Designing a minibinder against an Opitutae DUF3347 protein

The target was a DUF3347 domain-containing protein from Opitutae.

Target sequence: MKNILHLALGLLLSVSALQAHSDAFKPAFVDTLVDPYLTIQKGLASDDLEAAQAGAAAFLKAMKHAPHEGGAHEEAMDLSKPAKTISGTEAIKVARTAFLDLSRQMTSLVQHVGTTVDTPLYTAFCPMAFDNKGGQWIQSDKKVSNPYYGSMMLRCGSIKEKIAGSEGHSDHSGHGNMSMKKDDHSGHSH

Starting binder sequence: QLTEEEKNKLFAKYMKQMMEVVKKGLMTEEMVKDFFEGDMGNFNPEQKKMAKEYKKKFKKYFASQ

Computed backbone of the complex, before any changes:
Amino acid sequence: MKNILHLALGLLLSVSALQAHSDAFKPAFVDTLVDPYLTIQKGLASDDLEAAQAGAAAFLKAMKHAPHEGGAHEEAMDLSKPAKTISGTEAIKVARTAFLDLSRQMTSLVQHVGTTVDTPLYTAFCPMAFDNKGGQWIQSDKKVSNPYYGSMMLRCGSIKEKIAGSEGHSDHSGHGNMSMKKDDHSGHSH
Amino acid sequence: QLTEEEKNKLFAKYMKQMMEVVKKGLMTEEMVKDFFEGDMGNFNPEQKKMAKEYKKKFKKYFASQ
């Protein structure tokens, strides 16, 4: 009974994130952000600011291909802002705070625009992060690797939901429609 | 960079904070068990000592619920 209720709450959260993205954003573009994002996550989880900075620089390089029309331009600027902070800071605490913002936006992109990556993507959550305000992120492994604490509290959190990847794509997407049809993008080789 | 003593004080702060989060119902017994099972090997000796004491406190708390 409680497990069913928790699944329903997860679905409600997906719906509440519905309203963020211009039609100009396509899954092929989101695909280019995944590896840079995961590089940042792994860097922060390893207490490695240089690796996080490198991931953020790669993220910004991919953002040069973001759509530019109307609301897409403003959305791309909002998405780039935390990555610029991460790439430019000398303080890992500053990078971790910016990473929370990046993680929220990235989660919304993956859930609402979609992605064709084979890499499994999981949402994760630590209720202690940021003075008990909580912190969400995405990782590709089922073993919690907390980017907000790193080695001090590496396993703090839980995996909440698989939101992308090869095995049984999201049950929570509700419905396949043409916007999820990846054949047109030729993502065949990987 | 933090000294070892500063790291241990921060760890103690995090253990107290975890108890607060548990009492608010925001961390389950399973999450607490998974944390300690996953991180114990990474703790220094002082942190292991604190972790063992807090495991007892969490066990008592959950048993009283």

Every structure here was modeled, and every binding outcome is a prediction drawn from those models rather than a measurement.

1. The first variant, A12L/E20Y/E46M, was predicted to strengthen binding and became the parent, the design on which further edits were made. Binder positions 12 in helix 1 and 46 in helix 3 had no lasting contact with the target before or after. At position 20, also in helix 1, glutamate and tyrosine both merely grazed target N132, while binder M27 lost its contact with target M128. These contacts did not explain the gain.

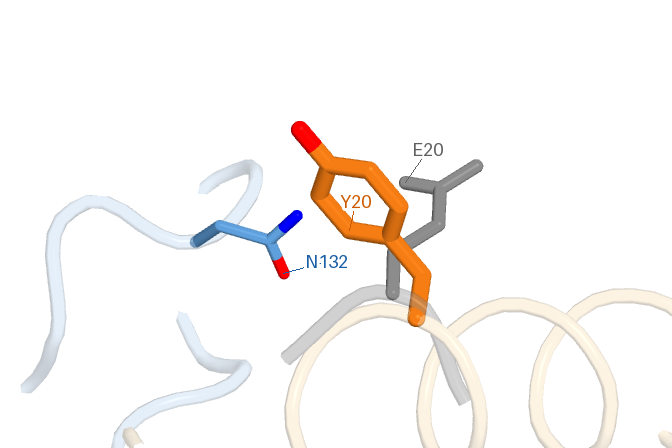
E20Y is shown near target N132, with the old side chain in gray, the new one in orange and the target in blue. Dashes in these pictures mark polar contacts in a single prediction; the description keeps to bonds found in a majority of the models.

2. D39Q, in helix 2, ranked higher than the parent and was carried forward. The aspartate had hydrogen-bonded to the backbone of target L154 and R155. Glutamine kept those bonds, added one to the backbone of target S151, and shifted its packing from target L154 and R155 to M153 and R155. Binder F11 lost contact with target M152. A longer, neutral side chain that both donates and accepts hydrogen bonds probably suited this exposed loop backbone better than a short carboxylate.

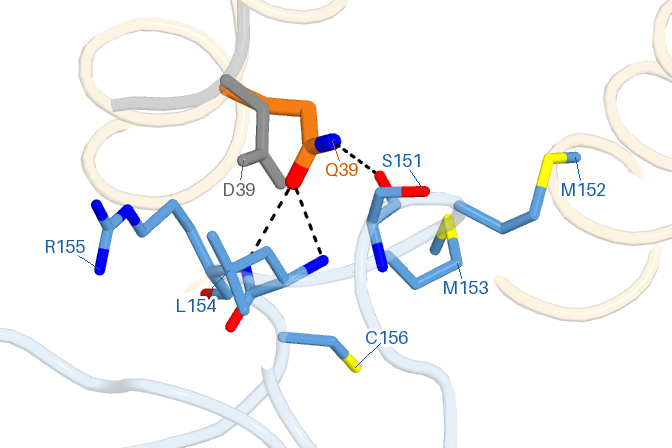
D39Q is shown beside the target loop from S151 to C156.

3. Y20E was predicted to be neutral, so the parent kept Y20. The restored glutamate formed a hydrogen bond to target N132, which tyrosine had only brushed, and binder F11 came against target M153. A bond at the interface rim may gain little over bonding to water. This reversal also suggested that tyrosine had not been the main source of the first variant's gain.

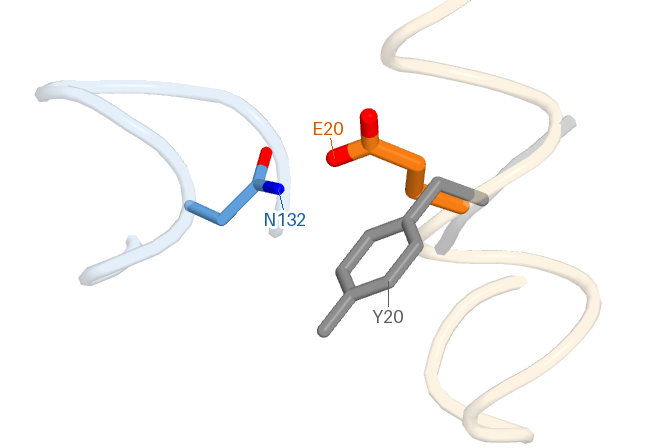
Y20E is shown next to target N132.

4. The calculation strongly disfavored L10Q/F35V, and both edits were dropped. In helix 1, Q10 lay against target M152 as leucine had. In helix 2, F35 had spanned target M153, R155 and C156, whereas valine no longer reached R155. Binder Q39 also stopped packing against that arginine, and binder V21 left target N132, although binder M18 gained target M153. Removing the broad aromatic ring was a plausible cause, but the more polar residue at position 10 could have contributed.

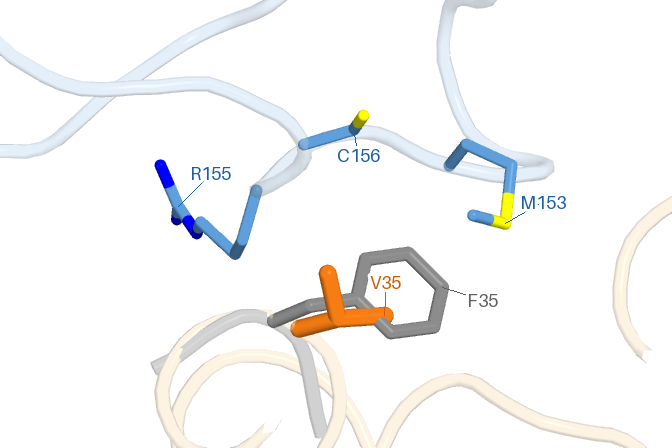
F35V is shown with target M153, R155 and C156, with the parent binder laid onto the variant's pose.

5. F35D/G38Q, both in helix 2, was predicted to weaken binding greatly and was discarded. In the parent, F35 covered target M153, R155 and C156, and G38 made glancing contact with target R155. The variant could not be placed reliably on the target, so its contacts were unknown. Burying a charge in place of a phenyl ring is generally costly, and glutamine needs more room than glycine, but either explanation remained conjecture.

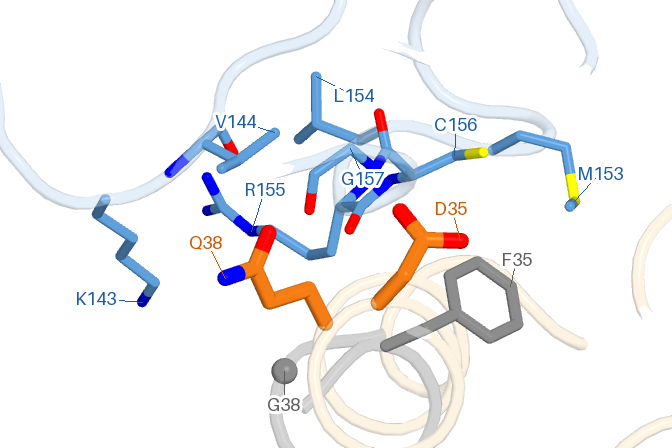
F35D/G38Q is shown laid onto the parent's pose, near target K143, V144 and M153 through G157.

6. M18Y/M31H/F35Y ranked far lower, leaving the parent unchanged. In helix 1, Y18 kept methionine's contact with target M128 and added target M153. In helix 2, M31 had rested on target P127, G157 and S158, but histidine retained only S158. Y35 preserved the phenylalanine's packing and added a hydrogen bond to the backbone of target M152. Among the shifts elsewhere, binder V21 and L26 gained contact with target P127. Putting polar groups into three nonpolar positions may have cost more than the added contacts repaid, though no single edit could be blamed.

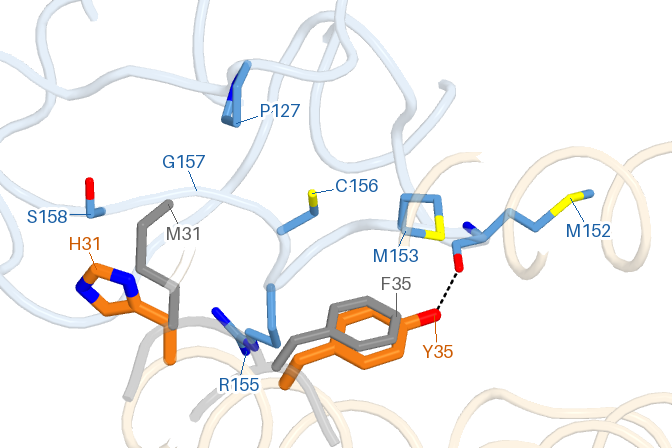
M31H/F35Y is shown among target P127, M152, M153 and R155 through S158.

7. Q17F/Q39N/N42L was predicted to be highly deleterious and was not kept. The parent's Q17, in helix 1, hydrogen-bonded to target N132 and to the backbone of target M128, bonds that a phenylalanine side chain cannot make. Q39N shortened the amide side chain that held the target loop, and N42L replaced a helix 2 residue that skimmed target S151 and L154. The model found no trustworthy placement for this variant, so lost hydrogen bonding was only a possible cause.

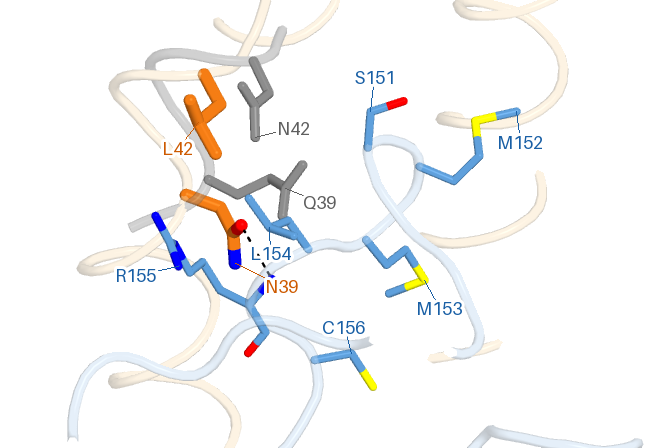
Q39N/N42L is shown alongside target residues S151 through C156.

8. M15L/M31F ranked level with the parent, which was retained. Leucine at position 15 in helix 1 gave up methionine's contact with target M153, while binder F11 gained one there. F31 kept the contacts with target P127, G157 and S158 and extended to target C156, and binder V21 also reached target P127. Either both positions tolerated another hydrophobic side chain, or a loss at one offset a gain at the other.

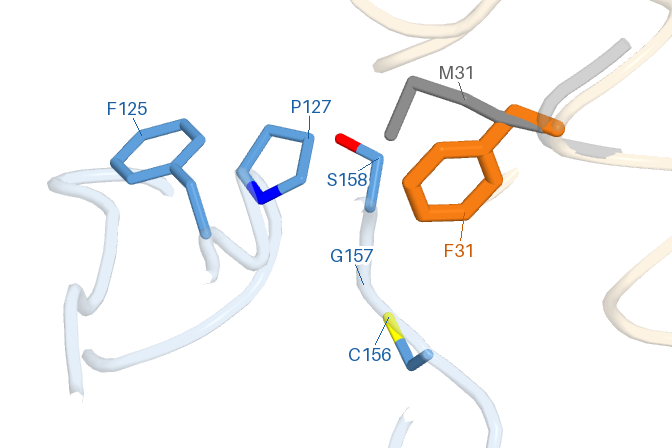
M31F is shown with target F125, P127, C156, G157 and S158.

9. M40E/N42L, both in helix 2, was favored by the calculation and became the new parent. Position 40 made no persistent target contact as either methionine or glutamate. N42 had only skimmed target S151 and L154, whereas L42 settled against L154. Binder F11 also gained target M153, and binder Q39 stopped packing against target R155 while keeping its hydrogen bonds. Hydrophobic contact between the two leucines was the likeliest source of the gain, although a contribution from M40E could not be excluded.

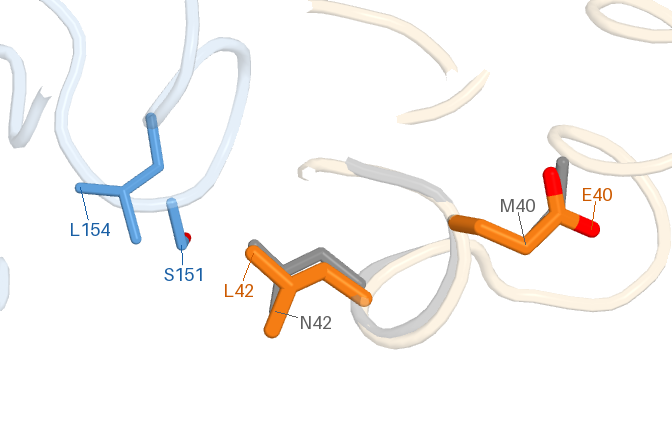
M40E/N42L is shown with target S151 and L154.

10. L10W left predicted binding about the same and was not adopted. The leucine in helix 1 had nestled against target M152, but the larger tryptophan only grazed it. Extra bulk thus bought no extra packing, and the result suggested that close contact at this position was dispensable.

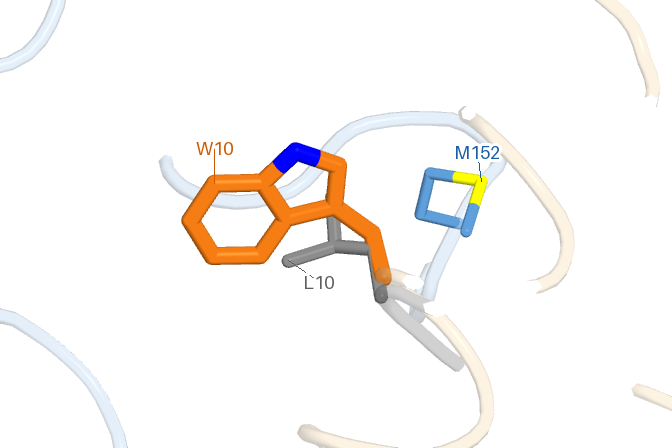
L10W is shown beside target M152.

11. The calculation was indifferent to F11Q, and the parent kept its phenylalanine. F11, in helix 1, had leaned on target M153. Glutamine instead packed against target M152 and hydrogen-bonded to its backbone, while binder M15 lost contact with target M153. The new interactions may have roughly compensated for the hydrophobic packing that was surrendered.

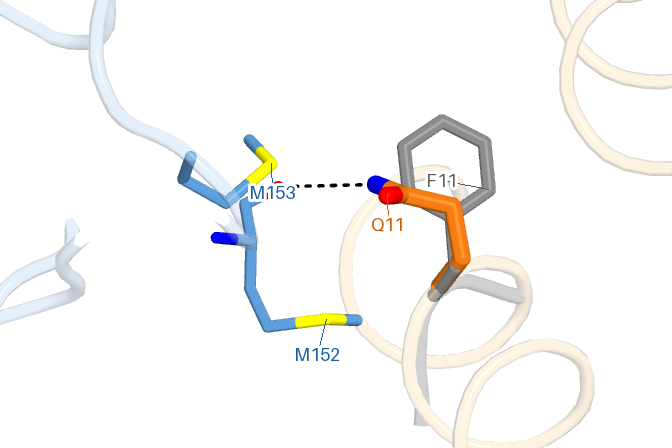
F11Q is shown with target M152 and M153.

12. Q39N/L42N was predicted to weaken binding sharply and was set aside. N42 lost the leucine's packing against target L154. N39 still hydrogen-bonded to the backbone of target S151, L154 and R155 and even added M152, while its packing moved from target M153 to L154 and R155. Farther away, binder Q17 no longer packed against target N132, and binder M27 left target P127. The drop exceeded the gain in variant 9, hinting that the shorter residue at 39 also carried a cost, perhaps by shifting the binder to make its bonds. Neither edit was tested alone, but additional hydrogen bonding clearly did not guarantee a better prediction.

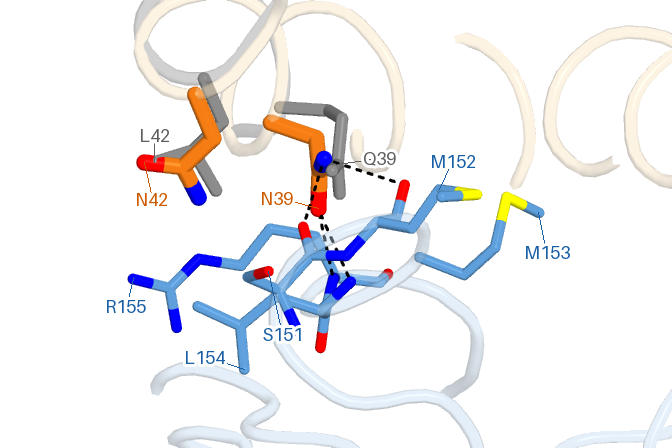
Q39N/L42N is shown along target residues S151 through R155.

13. M31V was predicted to be neutral, and methionine stayed in the parent. The short valine in helix 2 lost target P127 and kept only faint contact with target G157 and S158, while binder M27 gained target M128. The methionine's full reach appeared unnecessary, possibly because neighboring packing adjusted.

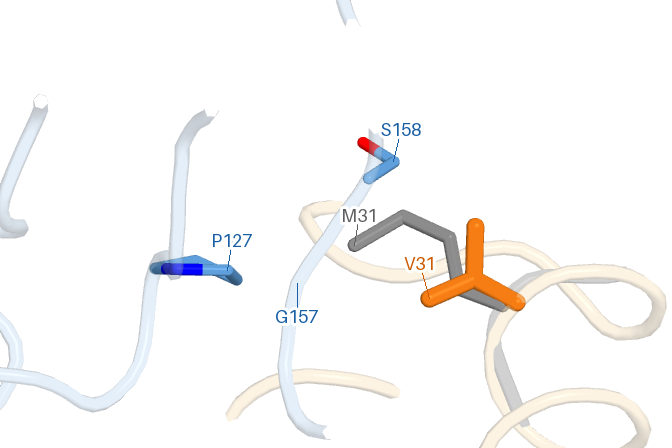
M31V is shown near target P127, G157 and S158.

14. With L26E, the ranking hardly moved, and the edit was not carried forward. This position lay in the loop between the binder's first two helices, where both leucine and glutamate just brushed target P127. The side chain was probably exposed enough for a charge to remain solvated.

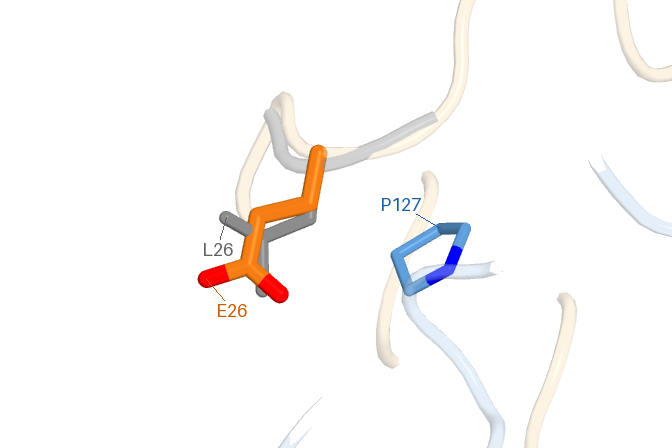
L26E is shown next to target P127.

15. T3S/M31V/Q47M was neither favored nor disfavored, so the parent stood. Position 3, near the binder's N terminus, had no stable target contact with either side chain. V31 again lost target P127 and loosened from target G157 and S158, and this time binder L26 packed against P127. In helix 3, M47 rested on target M152, which glutamine had scarcely reached. Since M31V alone had been neutral, this added methionine contact seemed to offer little.

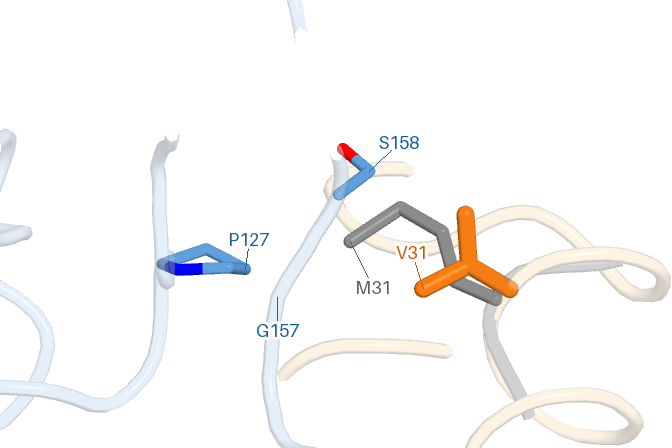
The M31V edit of this variant is shown with target P127, G157 and S158.

The best design overall was variant 9, which carried A12L/E20Y/D39Q/M40E/N42L/E46M relative to the start. It ranked far higher than the starting binder, and its interface was predicted with confidence.

Final binder sequence: QLTEEEKNKLFLKYMKQMMYVVKKGLMTEEMVKDFFEGQEGLFNPMQKKMAKEYKKKFKKYFASQ

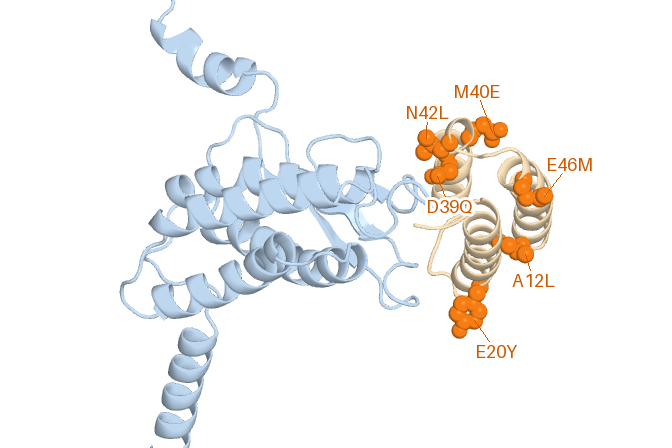
The whole final complex is shown with the target in pale blue, the binder in pale orange and the side chains that differ from the start as orange spheres.

The predictions favored a binder that covered the target's methionine-rich loops with nonpolar side chains and hydrogen-bonded to their backbone through glutamines. On binder helix 2, this meant Q39 for the backbone of target S151, L154 and R155, F35 across target M153, R155 and C156, and L42 against target L154. Only the Q39 preference was isolated by a single edit. On binder helix 1, Y14 covered target Y149, M152 and M153, while Q17, M18 and V21 gathered around target M128, and M27 in the following loop met target P127. Those roles rested mainly on modeled contacts.

Binder positions 10, 11, 20 and 26 tolerated the single edits tried there, and position 31 accepted valine or, alongside M15L, phenylalanine. The combinations to avoid were those that put a small, charged or more polar residue at 35, or shortened Q39 to asparagine. Their companion edits, including Q17F, M18Y and M31H, also remained suspect.